# Editing a minibinder against a phage tail assembly chaperone

The site on the Bacillales phage tail assembly chaperone (TAC) posed a problem of mixed chemistry. Its helices and loops placed nonpolar side chains beside charged ones, so a binder had to cover the former without leaving the latter buried and unpaired. All structures and binding changes were computed, and none was confirmed by measurement.

Target sequence: MGNNVIQKGIKIELSGKDRRLIFDLNSFVELEEDYGDIQEAFNQLQKMNFKAIRKLLHAALLHENLTETEVGNLIDMSNMSTVMSKITEAFKTSLPDVHEDEVKNKQASPKNN

Starting minibinder, 77 residues: MPETLEEKLQREIRRYAGLLAAIAAVEGKEPTRRDALSVVRAMKERRPELFREFDEEEILRRFMEAVEEAMAERRAQ

Backbone model:
């Protein structure tokens, strides 16, 4: 595998280190084990449940091999809102990409316009 | 009675619509058509057998309707 692969996920600085939040199949497996349904993890995130914030961040940082406690050490009151926002952004980037043309052209444009 | 293909598809649509509504609640924003289409594509990749006979535009329409229903339920509470 080459060193120049396109990097996935969302960049975030945590504890002075640039990291990438990446949701993959293992992230989904972990969240389903903990919550039964990934929707429930995000419901708890919306309520600012501290355990859910840590669980979702942990699921997005599995590639760093940190414990949940170590992940919790990356979050405090000063960055919590940013972490929550980056988590949702990162989850959405794990979904298939959509080109702007596929979103805009469904209204009224004839093909040969 | 066995669950029909249509019933399975509708169940998946509702599950993912609930997920997108939850994400939107965290963001404090309405879901976009772009986000909805991304989720529809994820459903198709995960369960292609459910989508063989259905046009993507029709699925997207049904999905967005389900998202609106999920958002409305959240606003009622």
């Amino acid at each position: 595998m080459g060193n120049n692969v396109i990097q996935k996920g969302i960049k975030i600085e945590l504890s002075g280190k640039d990291r990438r939040l990446i949701f993959d199949l293992n992230s989904f497996v972990e969240l389903e084990e903990d919550y039964g349904d990934i929707q429930e993890a995000f419901n708890q995130l919306q309520k600012m449940n501290f355990k859910a914030i840590r669980k979702l961040l942990h699921a997005a940082l599995l590639h760093e091999n940190l414990t949940e406690t170590e992940v919790g050490n990356l979050i405090d009151m000063s960055n919590m809102s940013t972490v929550m926002s980056k988590i949702t952004e990162a989850f959405k980037t794990s979904l298939p990409d959509v080109h702007e043309d596929e979103v805009k052209n469904k209204q009224a444009s004839p093909k040969n316009n | 009675m066995p669950e029909t293909l249509e019933e399975k598809l509708q169940r998946e649509i509702r599950r993912y619509a609930g997920l997108l509504a939850a994400i939107a609640a965290v963001e404090g924003k309405e879901p976009t058509r772009r986000d909805a289409l991304s989720v529809v594509r994820a459903m198709k990749e995960r369960r292609p057998e459910l989508f063989r006979e259905f046009d993507e535009e029709e699925i997207l329409r049904r999905f967005m309707e389900a998202v609106e229903e999920a958002m409305a339920e959240r606003r009622a509470q």

Each mutant was built on the current lead, initially the starting design. All edited residues belonged to the binder.

## 1. A22N and E27L

A22 rested on target F42, while E27 hydrogen-bonded to target T88 and formed a salt bridge with target K92. One would expect the mutant to bind far more weakly than the current lead. No reliable complex emerged. Leucine could make neither of glutamate's polar bonds, a plausible cause, although the edits were not separated.

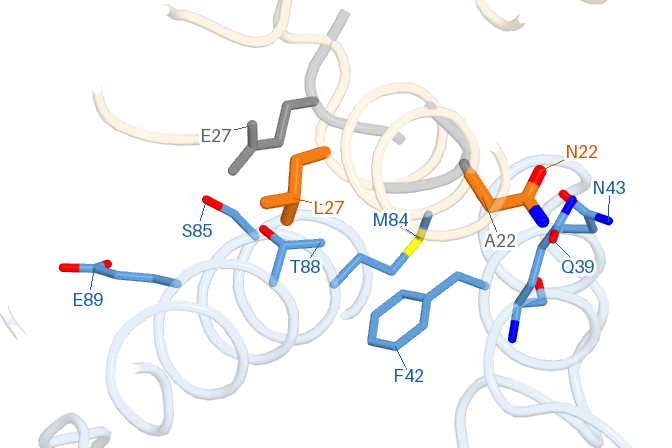
E27L and A22N overlaid on the lead's pose near target F42, N43 and T88, with old side chains gray, new ones orange and target residues blue. The close-ups each come from a single predicted structure, whose polar contacts are dashed; the text goes by what most predictions agree on, which may be fewer bonds.

## 2. E27D, A42V and R46E

E27 engaged target T88 and K92, A42 touched target P96, and R46 had no stable partner. Binding was evaluated computationally, and the edits hurt it. D27 and V42 kept their predecessors' contacts, E46 remained unpaired, and binder I23 additionally reached target K92. The contacts did not explain the decline.

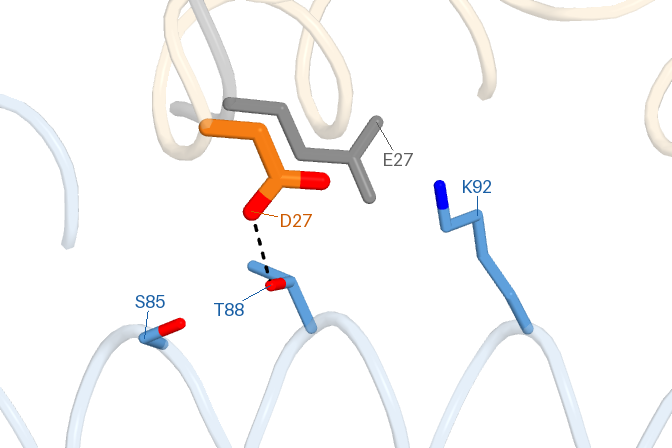
E27D beside target S85, T88 and K92.

## 3. E27L, R33G and E45I

Besides E27's polar bonds, these edits altered R33, on target V103, and E45, on target P96. The predicted affinity trailed that of the current lead by a wide margin. The binder's placement was uncertain. Losing the salt bridge to target K92 may have contributed, as may glycine's tendency to loosen a helix.

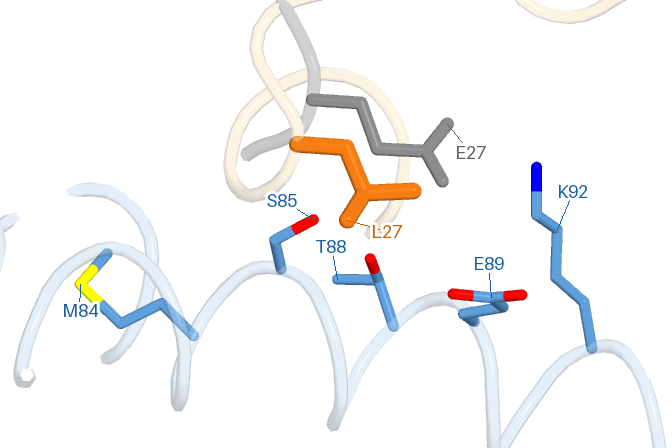
E27L overlaid on the lead's pose near target T88 and K92.

## 4. I23Q and L37Y

I23 lay against target F42, T88 and F91, and L37 against target V98 and E102. With these edits, the modelled complex seemed much more loosely bound. No dependable arrangement was found. A polar amide probably suited the two phenylalanines poorly, and tyrosine may have been too bulky.

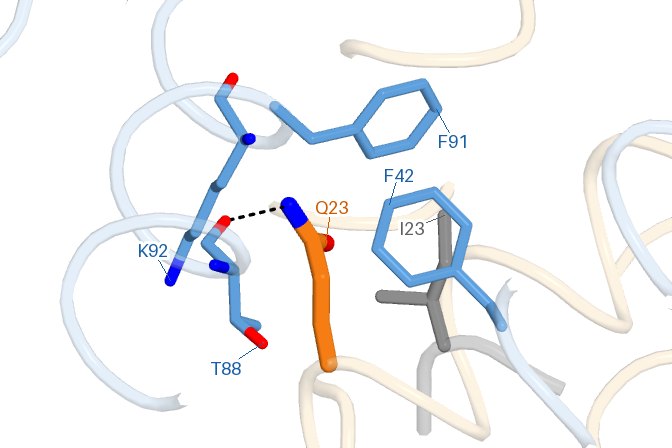
I23Q among target F42, T88, F91 and K92.

## 5. S38F, V39D and A42V

S38 touched target L95 and hydrogen-bonded to the backbone of target P96. V39 grazed target L95, and A42 met target P96. The mutant would be expected to bind much more weakly than the current lead. Its position was unresolved. Added bulk and a charge near leucine may have prevented helix 2 from approaching this target loop.

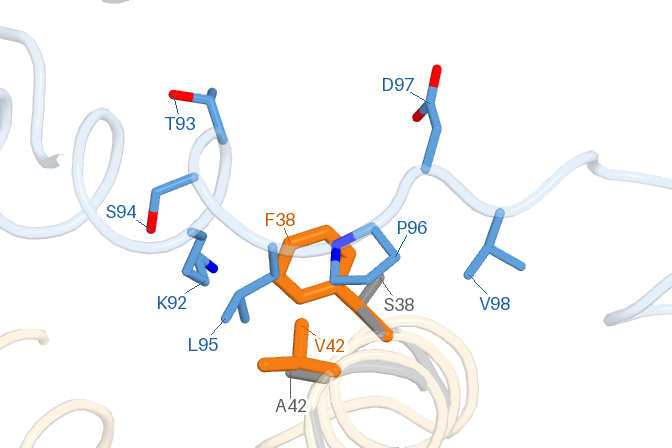
S38F and A42V overlaid on the lead's pose near target L95 and P96.

## 6. I23S, R33A and E57I

I23 contacted target F42, T88 and F91, R33 target V103, and E57 target K106. In the computed evaluation, the edits hurt binding severely. No credible binding geometry resulted. Serine, like glutamine earlier, presumably covered the aromatic patch poorly, though the other edits could have shared responsibility.

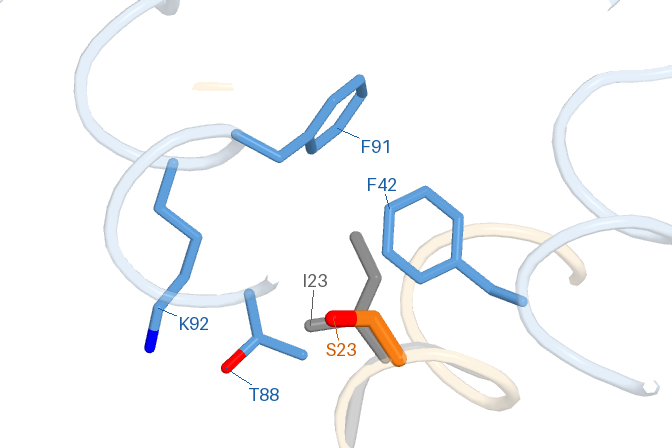
I23S overlaid on the lead's pose near target F42, T88 and F91.

## 7. R34H and D35Y

R34 paired with target D97, hydrogen-bonded to the target V98 backbone and leaned on target V98 and V103. D35 paired with target K92. The predicted affinity fell far below the current lead's. The complex was poorly defined, plausibly because short, mostly neutral histidine and uncharged tyrosine removed two salt bridges together.

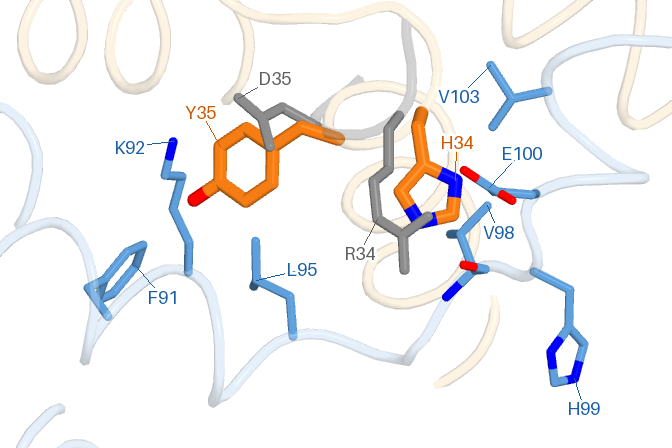
R34H and D35Y overlaid on the lead's pose near target K92, V98 and V103.

## 8. R33V and L37F

R33 touched target V103, and L37 touched target V98 and E102. With both replaced, the modelled complex seemed far looser. V33 still met target V103, while F37 contacted target V98, V103 and K106. Binder I23 gained target K92 and binder R74 hydrogen-bonded to target Q46, but binder R34 lost its salt bridge to target D97. The larger ring may have shifted this part of the target unfavorably.

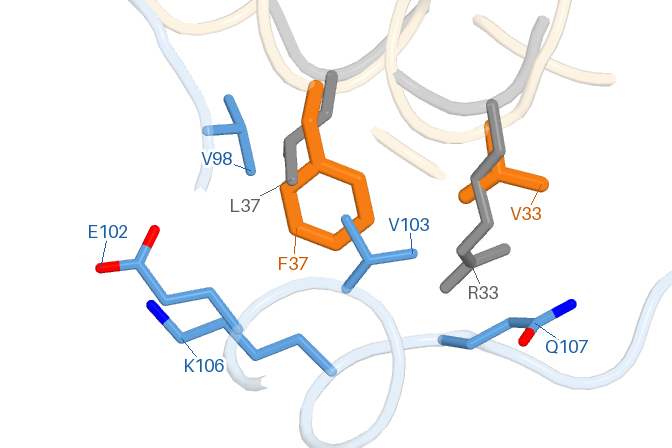
L37F and R33V beside target V98, V103 and K106.

## 9. G18S, D35Q and E57Q

G18 brushed target Q39, D35 paired with target K92, and E57 touched target K106. One would expect far weaker binding than with the current lead. The model settled on no convincing complex. Glutamine retained polarity but not charge, so weaker attraction to the target lysines was a possible cause.

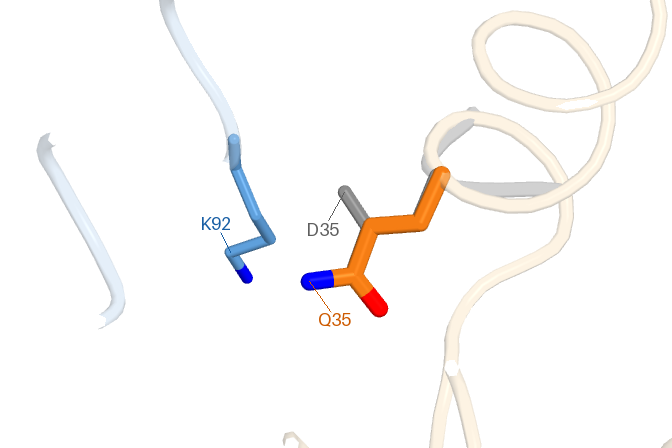
D35Q overlaid on the lead's pose near target K92.

## 10. R15H, L19Y and S38P

R15 lightly touched target D37 and Q39, L19 nestled against target I38, Q39, F42 and F91, and S38 held target L95 and P96. Evaluation predicted that the edits greatly harmed binding. No trustworthy placement emerged. Tyrosine may have crowded the aromatic patch, while proline lacked serine's hydroxyl and could have distorted helix 2.

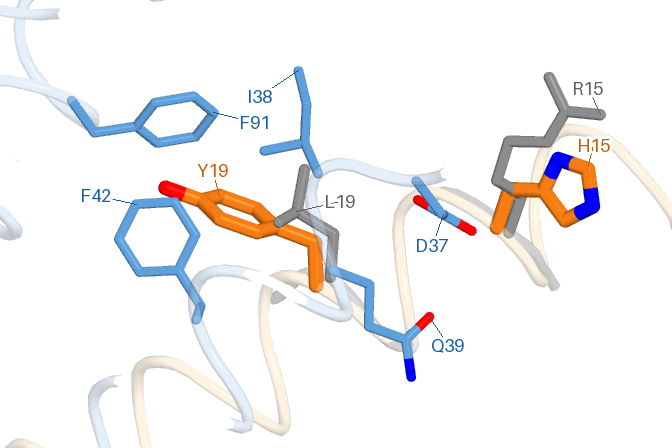
L19Y and R15H overlaid on the lead's pose near target D37, Q39, F42 and F91.

## 11. E27L, D35Q and E45F

E27 and D35 both formed salt bridges with target K92, and E45 rested on target P96. The computed affinity lagged far behind the current lead's. The binding mode was indeterminate. The lysine had lost both acidic partners, a likely penalty, although E45F was not tested separately.

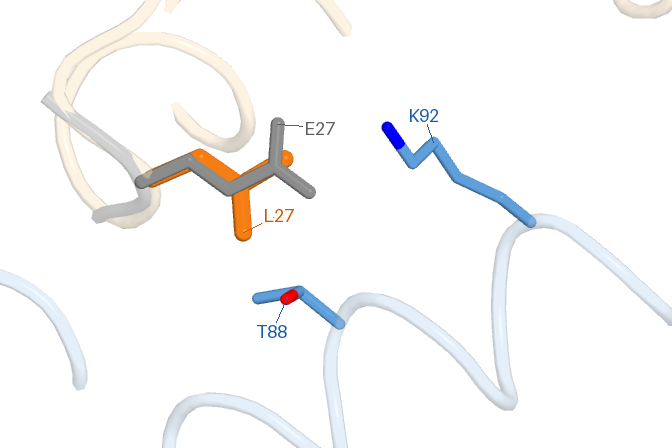
E27L overlaid on the lead's pose near target T88 and K92.

## 12. I23L and V26I

I23 contacted target F42, T88 and F91, and V26 contacted target L45, Q46 and T88. With these edits, the modelled complex seemed more tightly bound, and the mutant became the current lead.

L23 kept the same partners, while the longer I26 exchanged target T88 for M84. Binder R74 gained a hydrogen bond to target Q46, binder E27 lost its hydrogen bond to target T88, and binder L19 left target I38. Reshaping the side chains while keeping them aliphatic probably improved the fit, though neither edit could be credited alone.

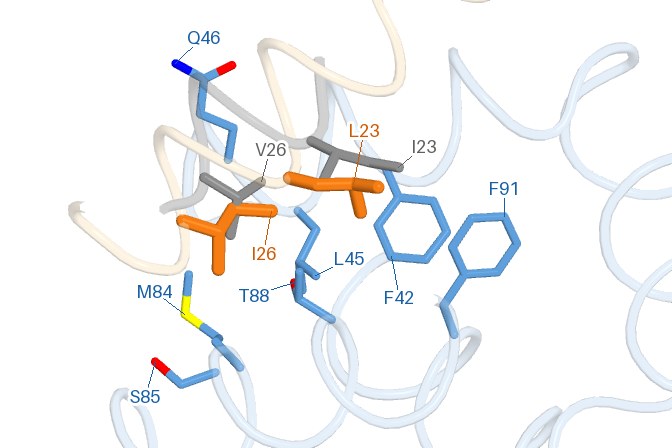
V26I and I23L against target F42, L45, M84 and F91.

## 13. S38D and E57D

S38 touched target L95 and bonded to the target P96 backbone, whereas E57 had no lasting contact in this lead. The mutant would be expected to bind far more weakly. No reliable complex formed in the model. Proline's backbone could only accept hydrogen bonds, so aspartate, unable to donate one, probably suited it poorly.

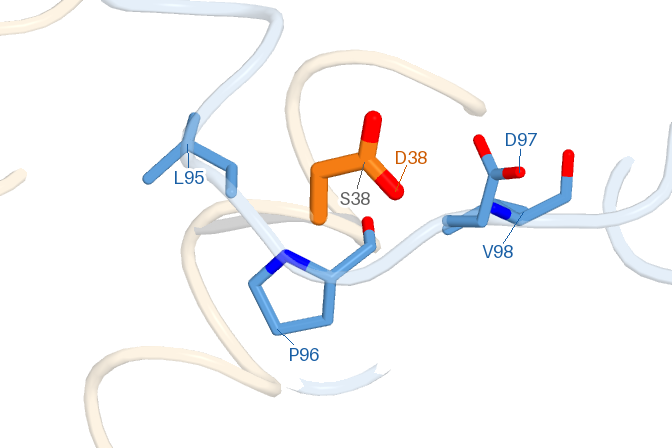
S38D overlaid on the lead's pose near target L95, P96 and D97.

## 14. T32S, L37E and R46I

T32, in a loop, had no stable partner. L37 touched target V98 and E102, and R46 now formed a salt bridge with target E32. The edits were predicted to hurt binding greatly. S32 and I46 made no persistent contacts, E37 only skimmed target V98, and binder R34 lost its bond to that residue's backbone. Lost packing, the missing salt bridge and repulsion from target E102 may all have contributed.

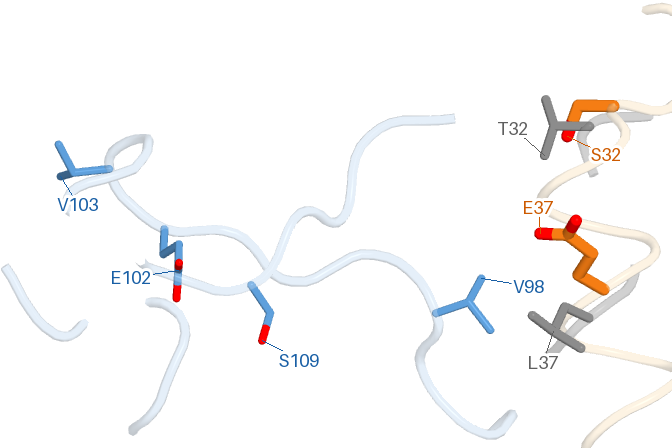
L37E and T32S with target V98, E102 and V103.

## 15. D35Q and S38I

D35 paired with target K92, and S38 engaged target L95 and P96. The predicted affinity was far short of the current lead's. The binder's location remained uncertain. The edits removed a charge and a hydrogen-bond donor, so two polar anchors were probably lost.

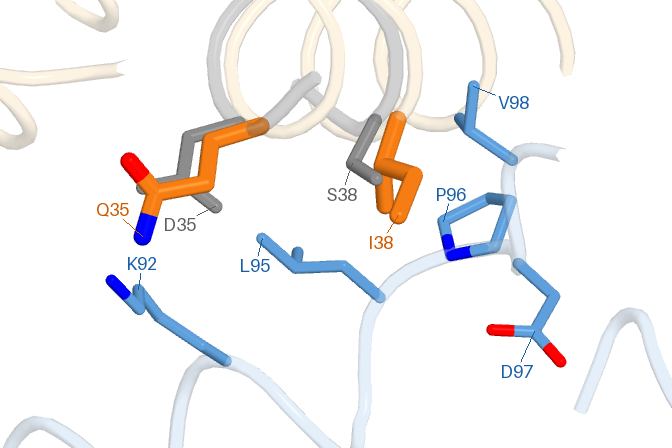
S38I and D35Q overlaid on the lead's pose near target K92, L95 and P96.

## 16. A22N, A25Y and L60D

A22 touched target F42, A25 touched target Q46, and L60 had no stable target partner. With these edits, the modelled complex seemed tighter, and all three were retained.

N22 lay against target F42 and Q46 and hydrogen-bonded to target N43 and the F42 backbone. Y25 still met target Q46, and D60 stayed off the interface. Binder R41 gained a bond to the target D97 backbone, while binder L37 lost target E102 and binder R74 lost its bond to target Q46. Asparagine's amide plausibly suited this polar rim, though its effect was not isolated. Its presence here suggested that E27L was the greater liability in the first mutant.

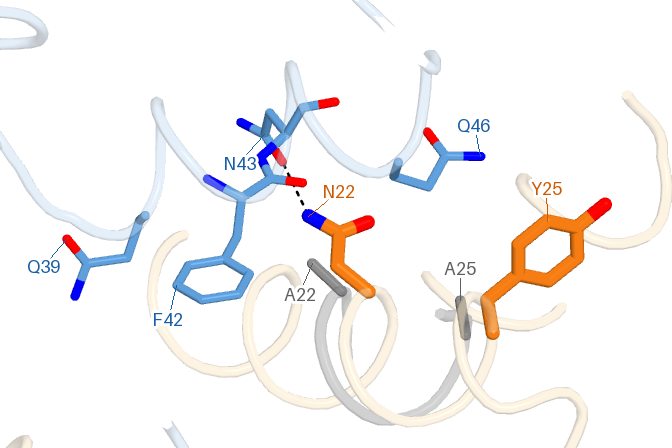
A22N and A25Y beside target F42, N43 and Q46.

## Final design and target preferences

The best design carried A22N, I23L, A25Y, V26I and L60D. It had a confidently modelled interface and was predicted to bind far better than the start.

Final sequence: MPETLEEKLQREIRRYAGLLANLAYIEGKEPTRRDALSVVRAMKERRPELFREFDEEEIDRRFMEAVEEAMAERRAQ

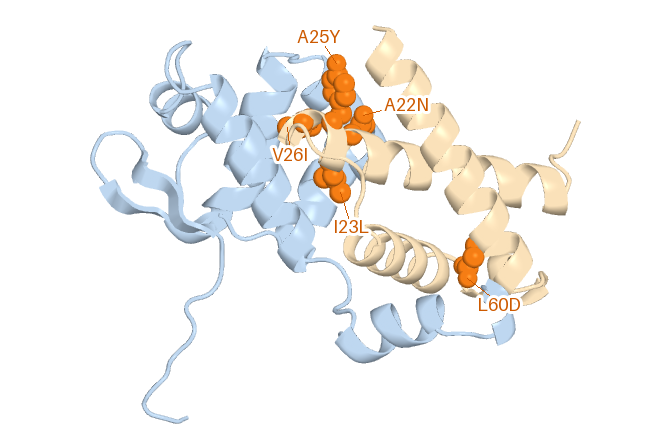
The final complex, with the target pale blue, the binder pale orange and side chains differing from the start as orange spheres.

Since every mutant combined edits, preferences at single positions remained inferences. On helix 1, the predictions favored aliphatic side chains at binder positions 19, 23 and 26, covering target F42, L45, M84 and F91. At the rim, they favored a combination of asparagine at 22, bonded to target N43, and tyrosine at 25, against target Q46. Acidic binder E27 and D35 together held target K92.

On helix 2, they favored leucine at 37 against target V98 and V103, and a small hydrogen-bond donor at 38 for the target P96 backbone. In the final model, binder R34, R41 and R46 paired with target E100, E102 and E32, respectively.

The changes to avoid, according to these predictions, were polar residues at 23, loss of charge at 27 or 35, aromatic or acidic residues at 37, and bulk, charge or proline at 38.